Q: The target is a bacterial glutathione peroxidase, with this sequence: MTTLHDFTATTLDGREQPLSAYAGKVVLVVNTASQCGFTPQYEGLEQLWRDFKQEGFVVLGFPCDQFGHQEPGTEEEIADFCSRNYGVTFPMFEKVDVNGPGAHPLWAWLRGERSGVMGDAIKWNFTKFLVGRDGRVIRRFAPRTAPAQLAGSIESALAHDEAPGHVG

The starting minibinder is: MFEEFYPYLSRRRLFRLLDAMGRRANYSPESIQYMRDLVDAALDAEDYELVKDIMSDLYMAVGPGFEEIADRVLR

All the structures here, and every gain, loss or tie in binding, are computed rather than measured.

In the first trial, where is the D57T variant predicted to stand relative to the starting design?

A: Behind it. Binder Asp57, in helix 4, hydrogen-bonds to the target's Trp124 and Gly37 backbone, and packs against both residues and Phe38. With threonine, no reliable bound structure emerges. A neutral, branched side chain probably cannot replace the carboxylate's hydrogen bonds.

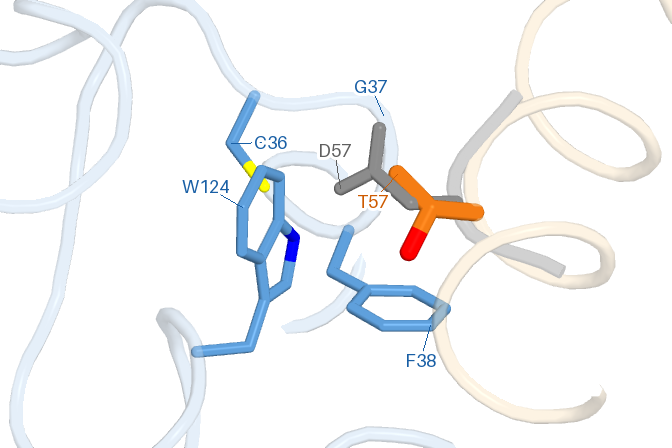
D57T beside target Cys36, Gly37, Phe38 and Trp124, with the old side chain gray, the new one orange and the target's residues blue. In every panel, a dashed line is a polar contact in that particular model; only those that persist from model to model count as bonds in the text.

Q: True or false: with E3Q, the binder is predicted to bind less well than the running best.

A: False; predicted binding is about the same. Neither glutamate nor glutamine at this helix 1 position keeps a lasting contact with the target, so the charge seems to matter little. The starting design stays.

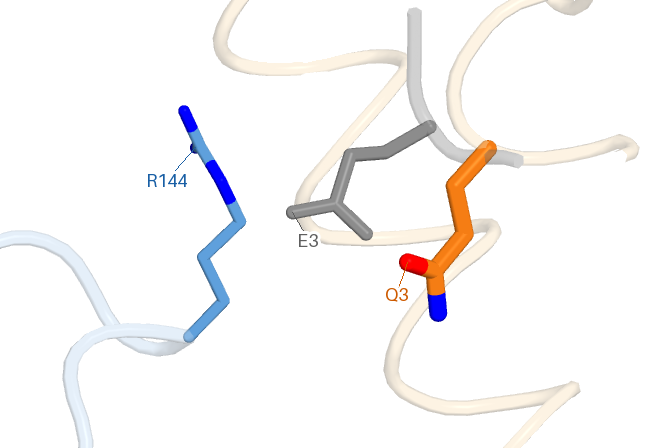
E3Q with target Arg144.

Q: How does Y34F alter predicted recognition of the target?

A: Recognition worsens. Binder Tyr34, in helix 3, rests against target Phe67, Gly68 and Trp124. Phenylalanine keeps the ring, yet the complex becomes uncertain, which suggests that the hydroxyl matters too.

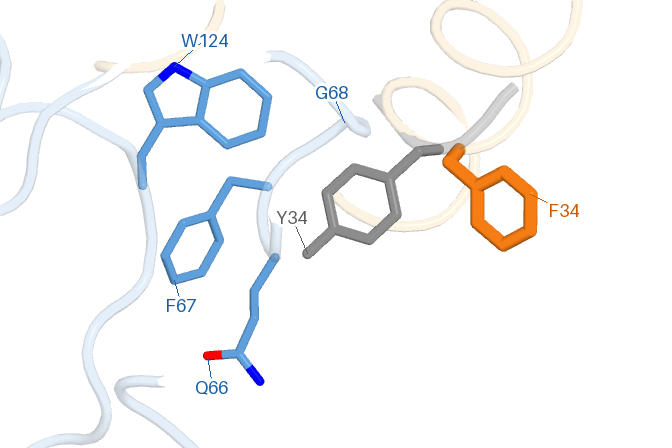
Y34F laid onto the earlier design's pose, with target Gln66, Phe67, Gly68 and Trp124.

Q: Where does E3D/D47S/E49Q stand against the running best in predicted binding?

A: Behind it. Binder Glu3 has no stable contact, but Asp47, in a loop, forms a salt bridge with target Lys123, and Glu49, in helix 4, forms one with target Arg144. The variant has no dependable placement. Neutralizing two acids facing basic residues is a likely cause, though no single mutation can be blamed.

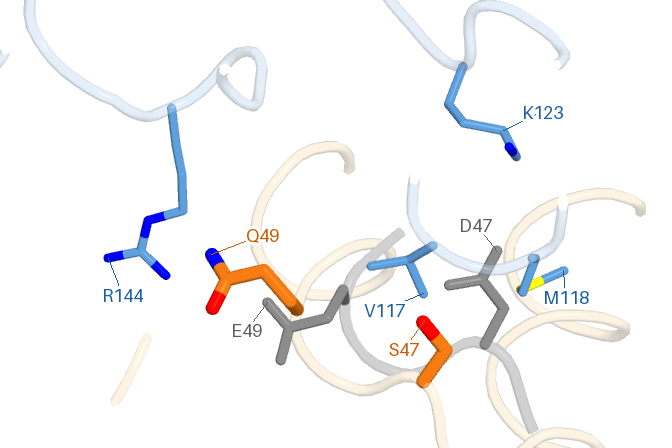
D47S and E49Q with target Val117, Met118, Lys123 and Arg144.

Q: True or false: M1S lowers predicted binding relative to the running best.

A: False; predicted binding is far better, and this becomes the running best. Neither methionine nor serine at the binder's N-terminus holds a contact with the target, and binder Asp57 even stops packing on target Gly37. The contacts do not explain the gain.

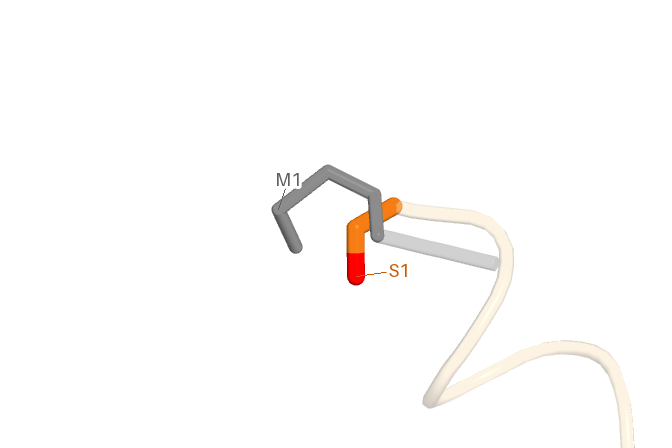
M1S, with no target residue near enough to be drawn.

Q: What does S31N/D57F do to predicted recognition?

A: It becomes far worse. Binder Ser31, in helix 3, hydrogen-bonds to target Gln70, while Asp57 bonds to target Gly37 and Trp124. The variant cannot be placed with confidence. Phenylalanine is bulky and cannot make those bonds, which fits the setback with threonine at 57, but Asn31 may contribute.

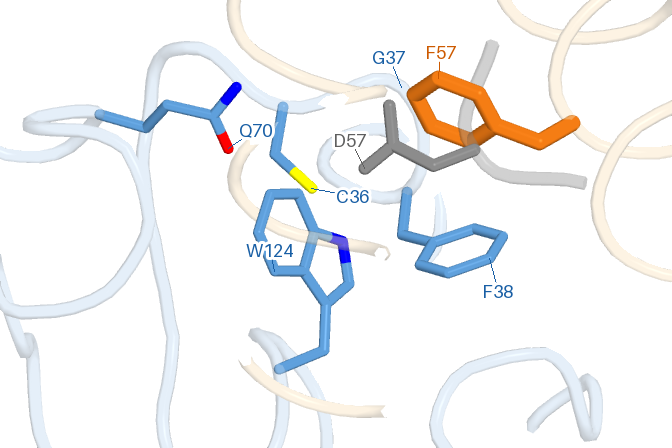
D57F laid onto the earlier design's pose, with target Cys36, Gly37, Phe38, Gln70 and Trp124.

Q: Where do the predictions put L38V relative to the running best?

A: Far behind. Binder Leu38, in helix 3, packs against target Trp124. Valine loses that contact, and the hydrogen bond from binder Ser31 to target Gln70 also goes. Although still hydrophobic, valine is apparently too short to reach the indole ring.

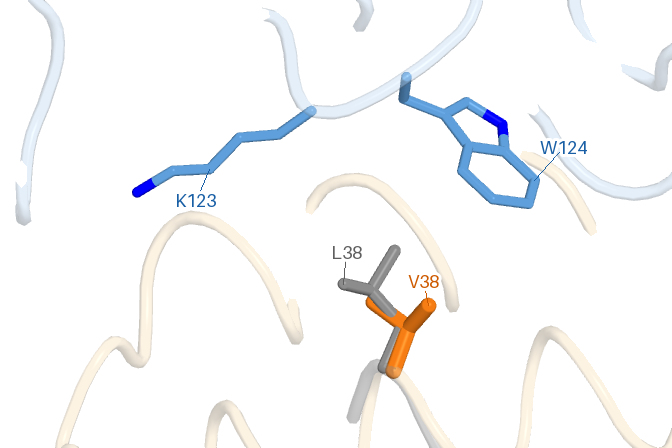
L38V with target Lys123 and Trp124.

Q: True or false: Y34F/L50F is expected to bind less well than the running best.

A: True, far less well. In the running best, binder Tyr34 adds a hydrogen bond to the target's Gln66 backbone to its ring packing, and Leu50, in helix 4, lies against target Lys123. No convincing complex emerges for the variant. Phenylalanine at 34 cannot make that bond and has already fared worse alone, so the effect of Phe50 is unclear.

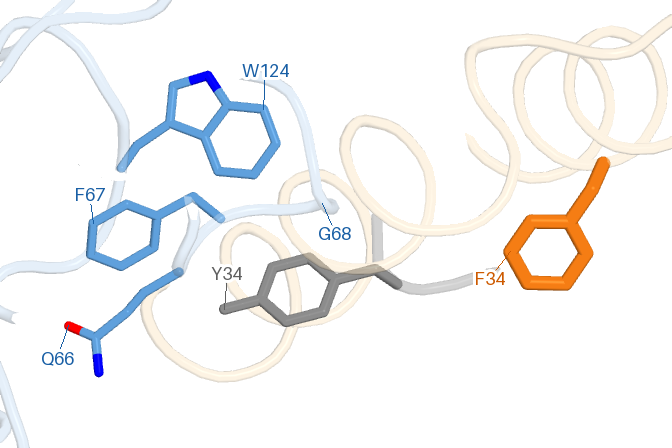
Y34F laid onto the earlier design's pose, with target Gln66, Phe67, Gly68 and Trp124.

Q: How does A61S change predicted recognition?

A: It worsens greatly. Binder Ala61, in helix 4, only grazes target Gly37. Serine gains a hydrogen bond to that residue's backbone, but binder Ser31 loses its bond to target Gln70. The hydroxyl may nudge the binder out of position; an added hydrogen bond need not be a net gain.

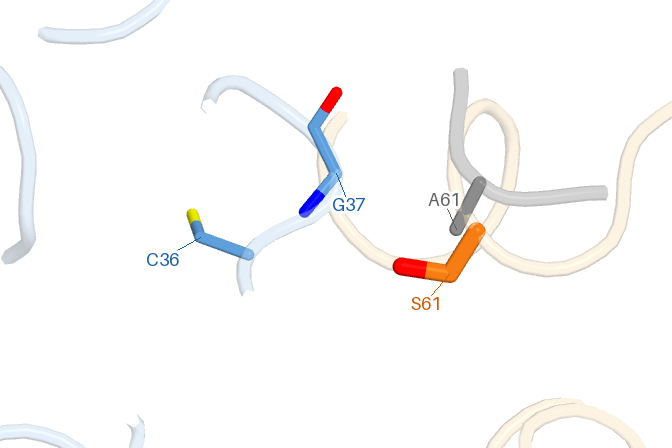
A61S with target Cys36 and Gly37.

Q: Where does S56A stand against the running best in predicted binding?

A: Ahead, and it is carried forward with M1S. Both serine and alanine at this helix 4 position pack against target Phe38 and Arg144. With the contacts unchanged, the gain may come from alanine's stronger helix preference and from removing a hydroxyl beside an aromatic ring.

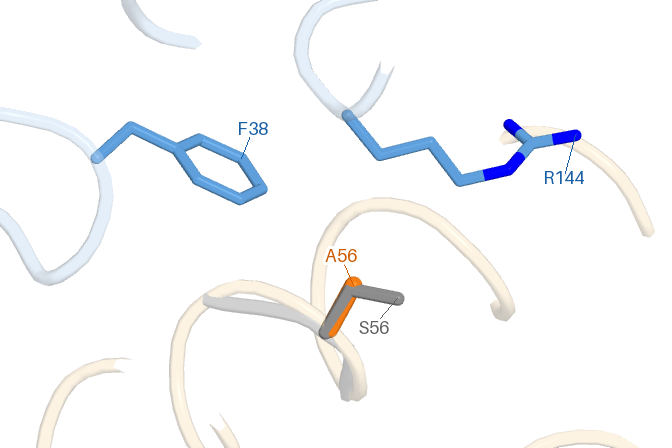
S56A with target Phe38 and Arg144.

Q: True or false: Y34R/M60A is predicted to bind less well than the running best.

A: True, by a wide margin. Binder Tyr34 supplies its ring packing and its bond to target Gln66, while Met60, in helix 4, covers target Gly37 and Phe38. The variant's position on the target is uncertain. Arginine swaps the ring for a flexible, charged chain and alanine removes hydrophobic bulk; either or both could be responsible.

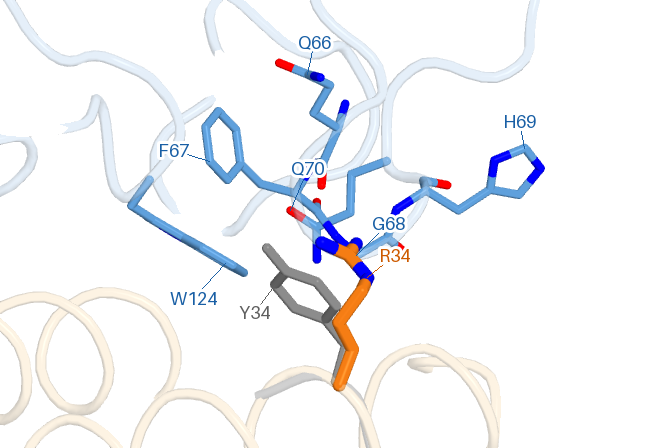
Y34R laid onto the earlier design's pose, with target Gln66, Phe67, Gly68, His69, Gln70 and Trp124.

Q: How does F15L/S31T alter predicted recognition?

A: It improves, and both mutations join the running best. Binder position 15, in helix 2, has no persistent target contact before or after. Ser31 packs on target Gly68 and hydrogen-bonds to Gln70, whereas Thr31 bonds to the Gly68 backbone and packs on both. Keeping a hydroxyl while adding a methyl plausibly helps, but the gain belongs to the pair.

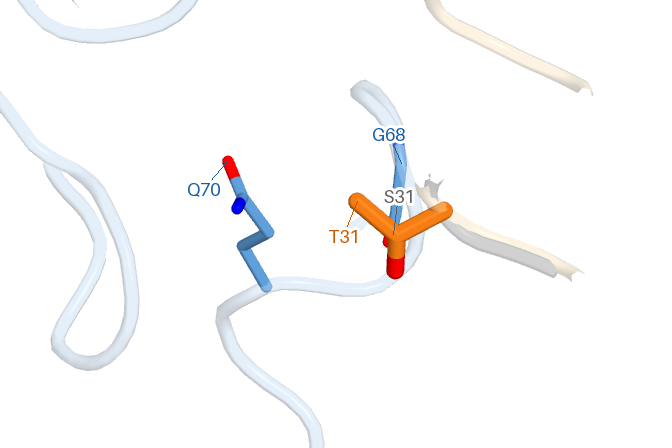
S31T with target Gly68 and Gln70.

Q: Where is A45E/L50T/K52L predicted to stand relative to the running best?

A: Ahead, so all three are kept. In helix 3, binder Ala45 brushes target Met118, and glutamate brushes Lys123 as well. Thr50 packs on target Lys123 as leucine does. In helix 4, binder Lys52 puts a positive charge near target Arg144, while leucine keeps the packing without the repulsion. Better charge matching is a reasonable inference, though no mutation is isolated.

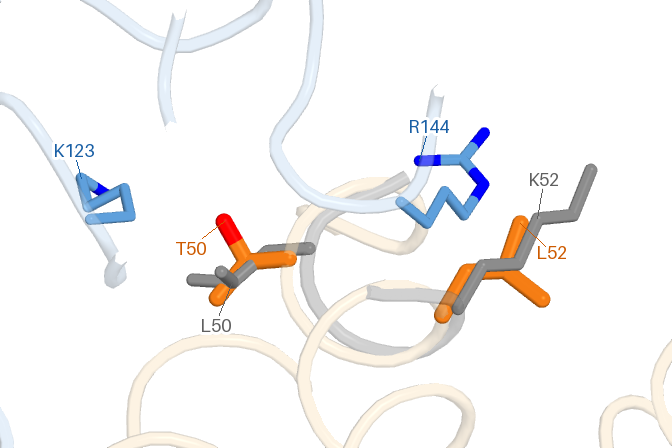
K52L and L50T with target Lys123 and Arg144.

Q: True or false: A25R/G63R is expected to bind less well than the running best.

A: True. Neither binder Ala25, in helix 2, nor Gly63, in a loop, has a regular target contact. Arg25 just reaches target Gln35, and Arg63 finds no partner. Elsewhere, binder Tyr27 trades its hydrogen bond to the target's Gly37 backbone for one to Gln70, Thr31 stops packing on Gln70, and Asp57 packs on Gly37 again. This rearrangement may cost more than it returns.

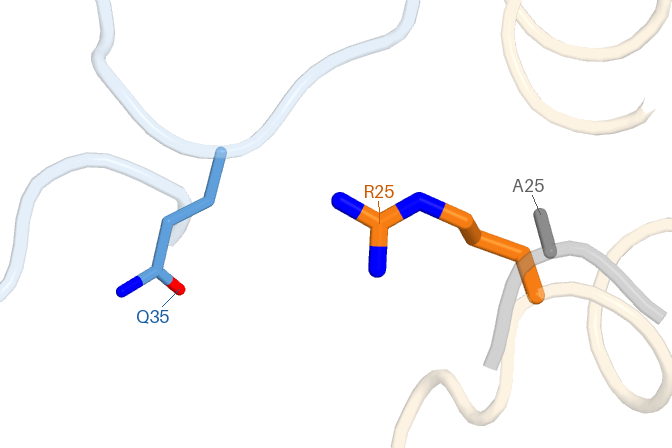
A25R with target Gln35.

Q: What does T31L do to predicted recognition?

A: Recognition worsens, and threonine stays. Leucine at binder position 31 still packs on target Gly68, but loses the bond to its backbone and the packing on Gln70. Serine and threonine each make a hydrogen bond here, suggesting that this spot suits a small side chain with a hydroxyl.

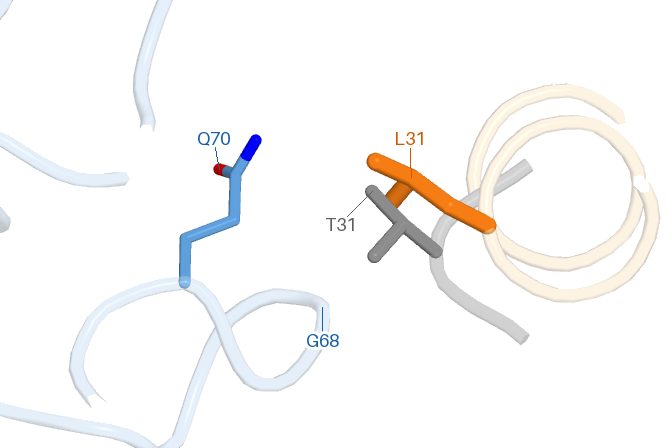
T31L with target Gly68 and Gln70.

Q: Which design comes out best overall?

A: The one carrying M1S/F15L/S31T/A45E/L50T/K52L/S56A, which is predicted to bind far better than the start, with a confidently modelled interface.

Its sequence is: SFEEFYPYLSRRRLLRLLDAMGRRANYSPETIQYMRDLVDAALDEEDYETVLDIMADLYMAVGPGFEEIADRVLR

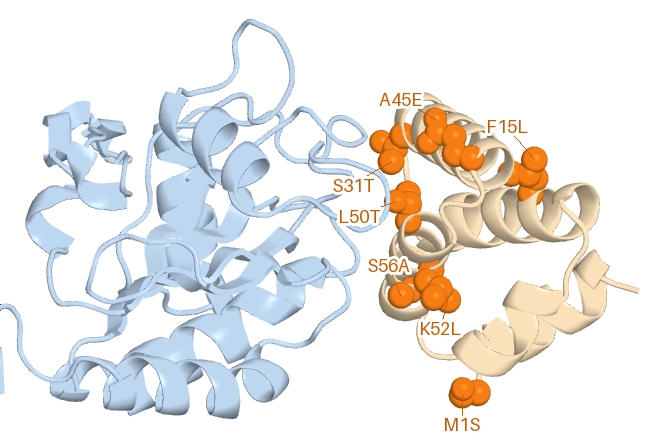
The whole final complex, with the target pale blue, the binder pale orange and the side chains that differ from the start as orange spheres.

Q: What does this target want from a binder?

A: The predictions favor helices 3 and 4 lying across a site made mostly of loops. Target Trp124 is surrounded by binder Tyr34, Met35, Leu38, Ile54 and Asp57. Single mutations support tyrosine with its hydroxyl at 34, leucine's reach at 38 and a hydrogen-bonding aspartate at 57; positions 35 and 54 are untested.

Around target Gly37 and Phe38, the favored binder has small nonpolar alanines at 56 and 61, with Met60 packing and Tyr27 bonding to the backbone. Target Gly68 and Gln70 appear to suit a small hydroxyl-bearing residue at binder position 31.

Target Lys123 and Arg144 pair with binder Asp47, Glu49 and Asp53, with uncharged Thr50 and Leu52 alongside, although the evidence for this charge pattern comes from combined mutations. Serine at binder position 1 is also favored, for reasons the contacts do not reveal.

The predictions argue against removing the hydroxyl at 34, shortening 38, replacing Asp57, and putting serine at 61 or leucine at 31. More tentatively, they disfavor neutralizing the acids at 47 and 49, placing a positive charge beside target Arg144, and adding arginines at 25 and 63.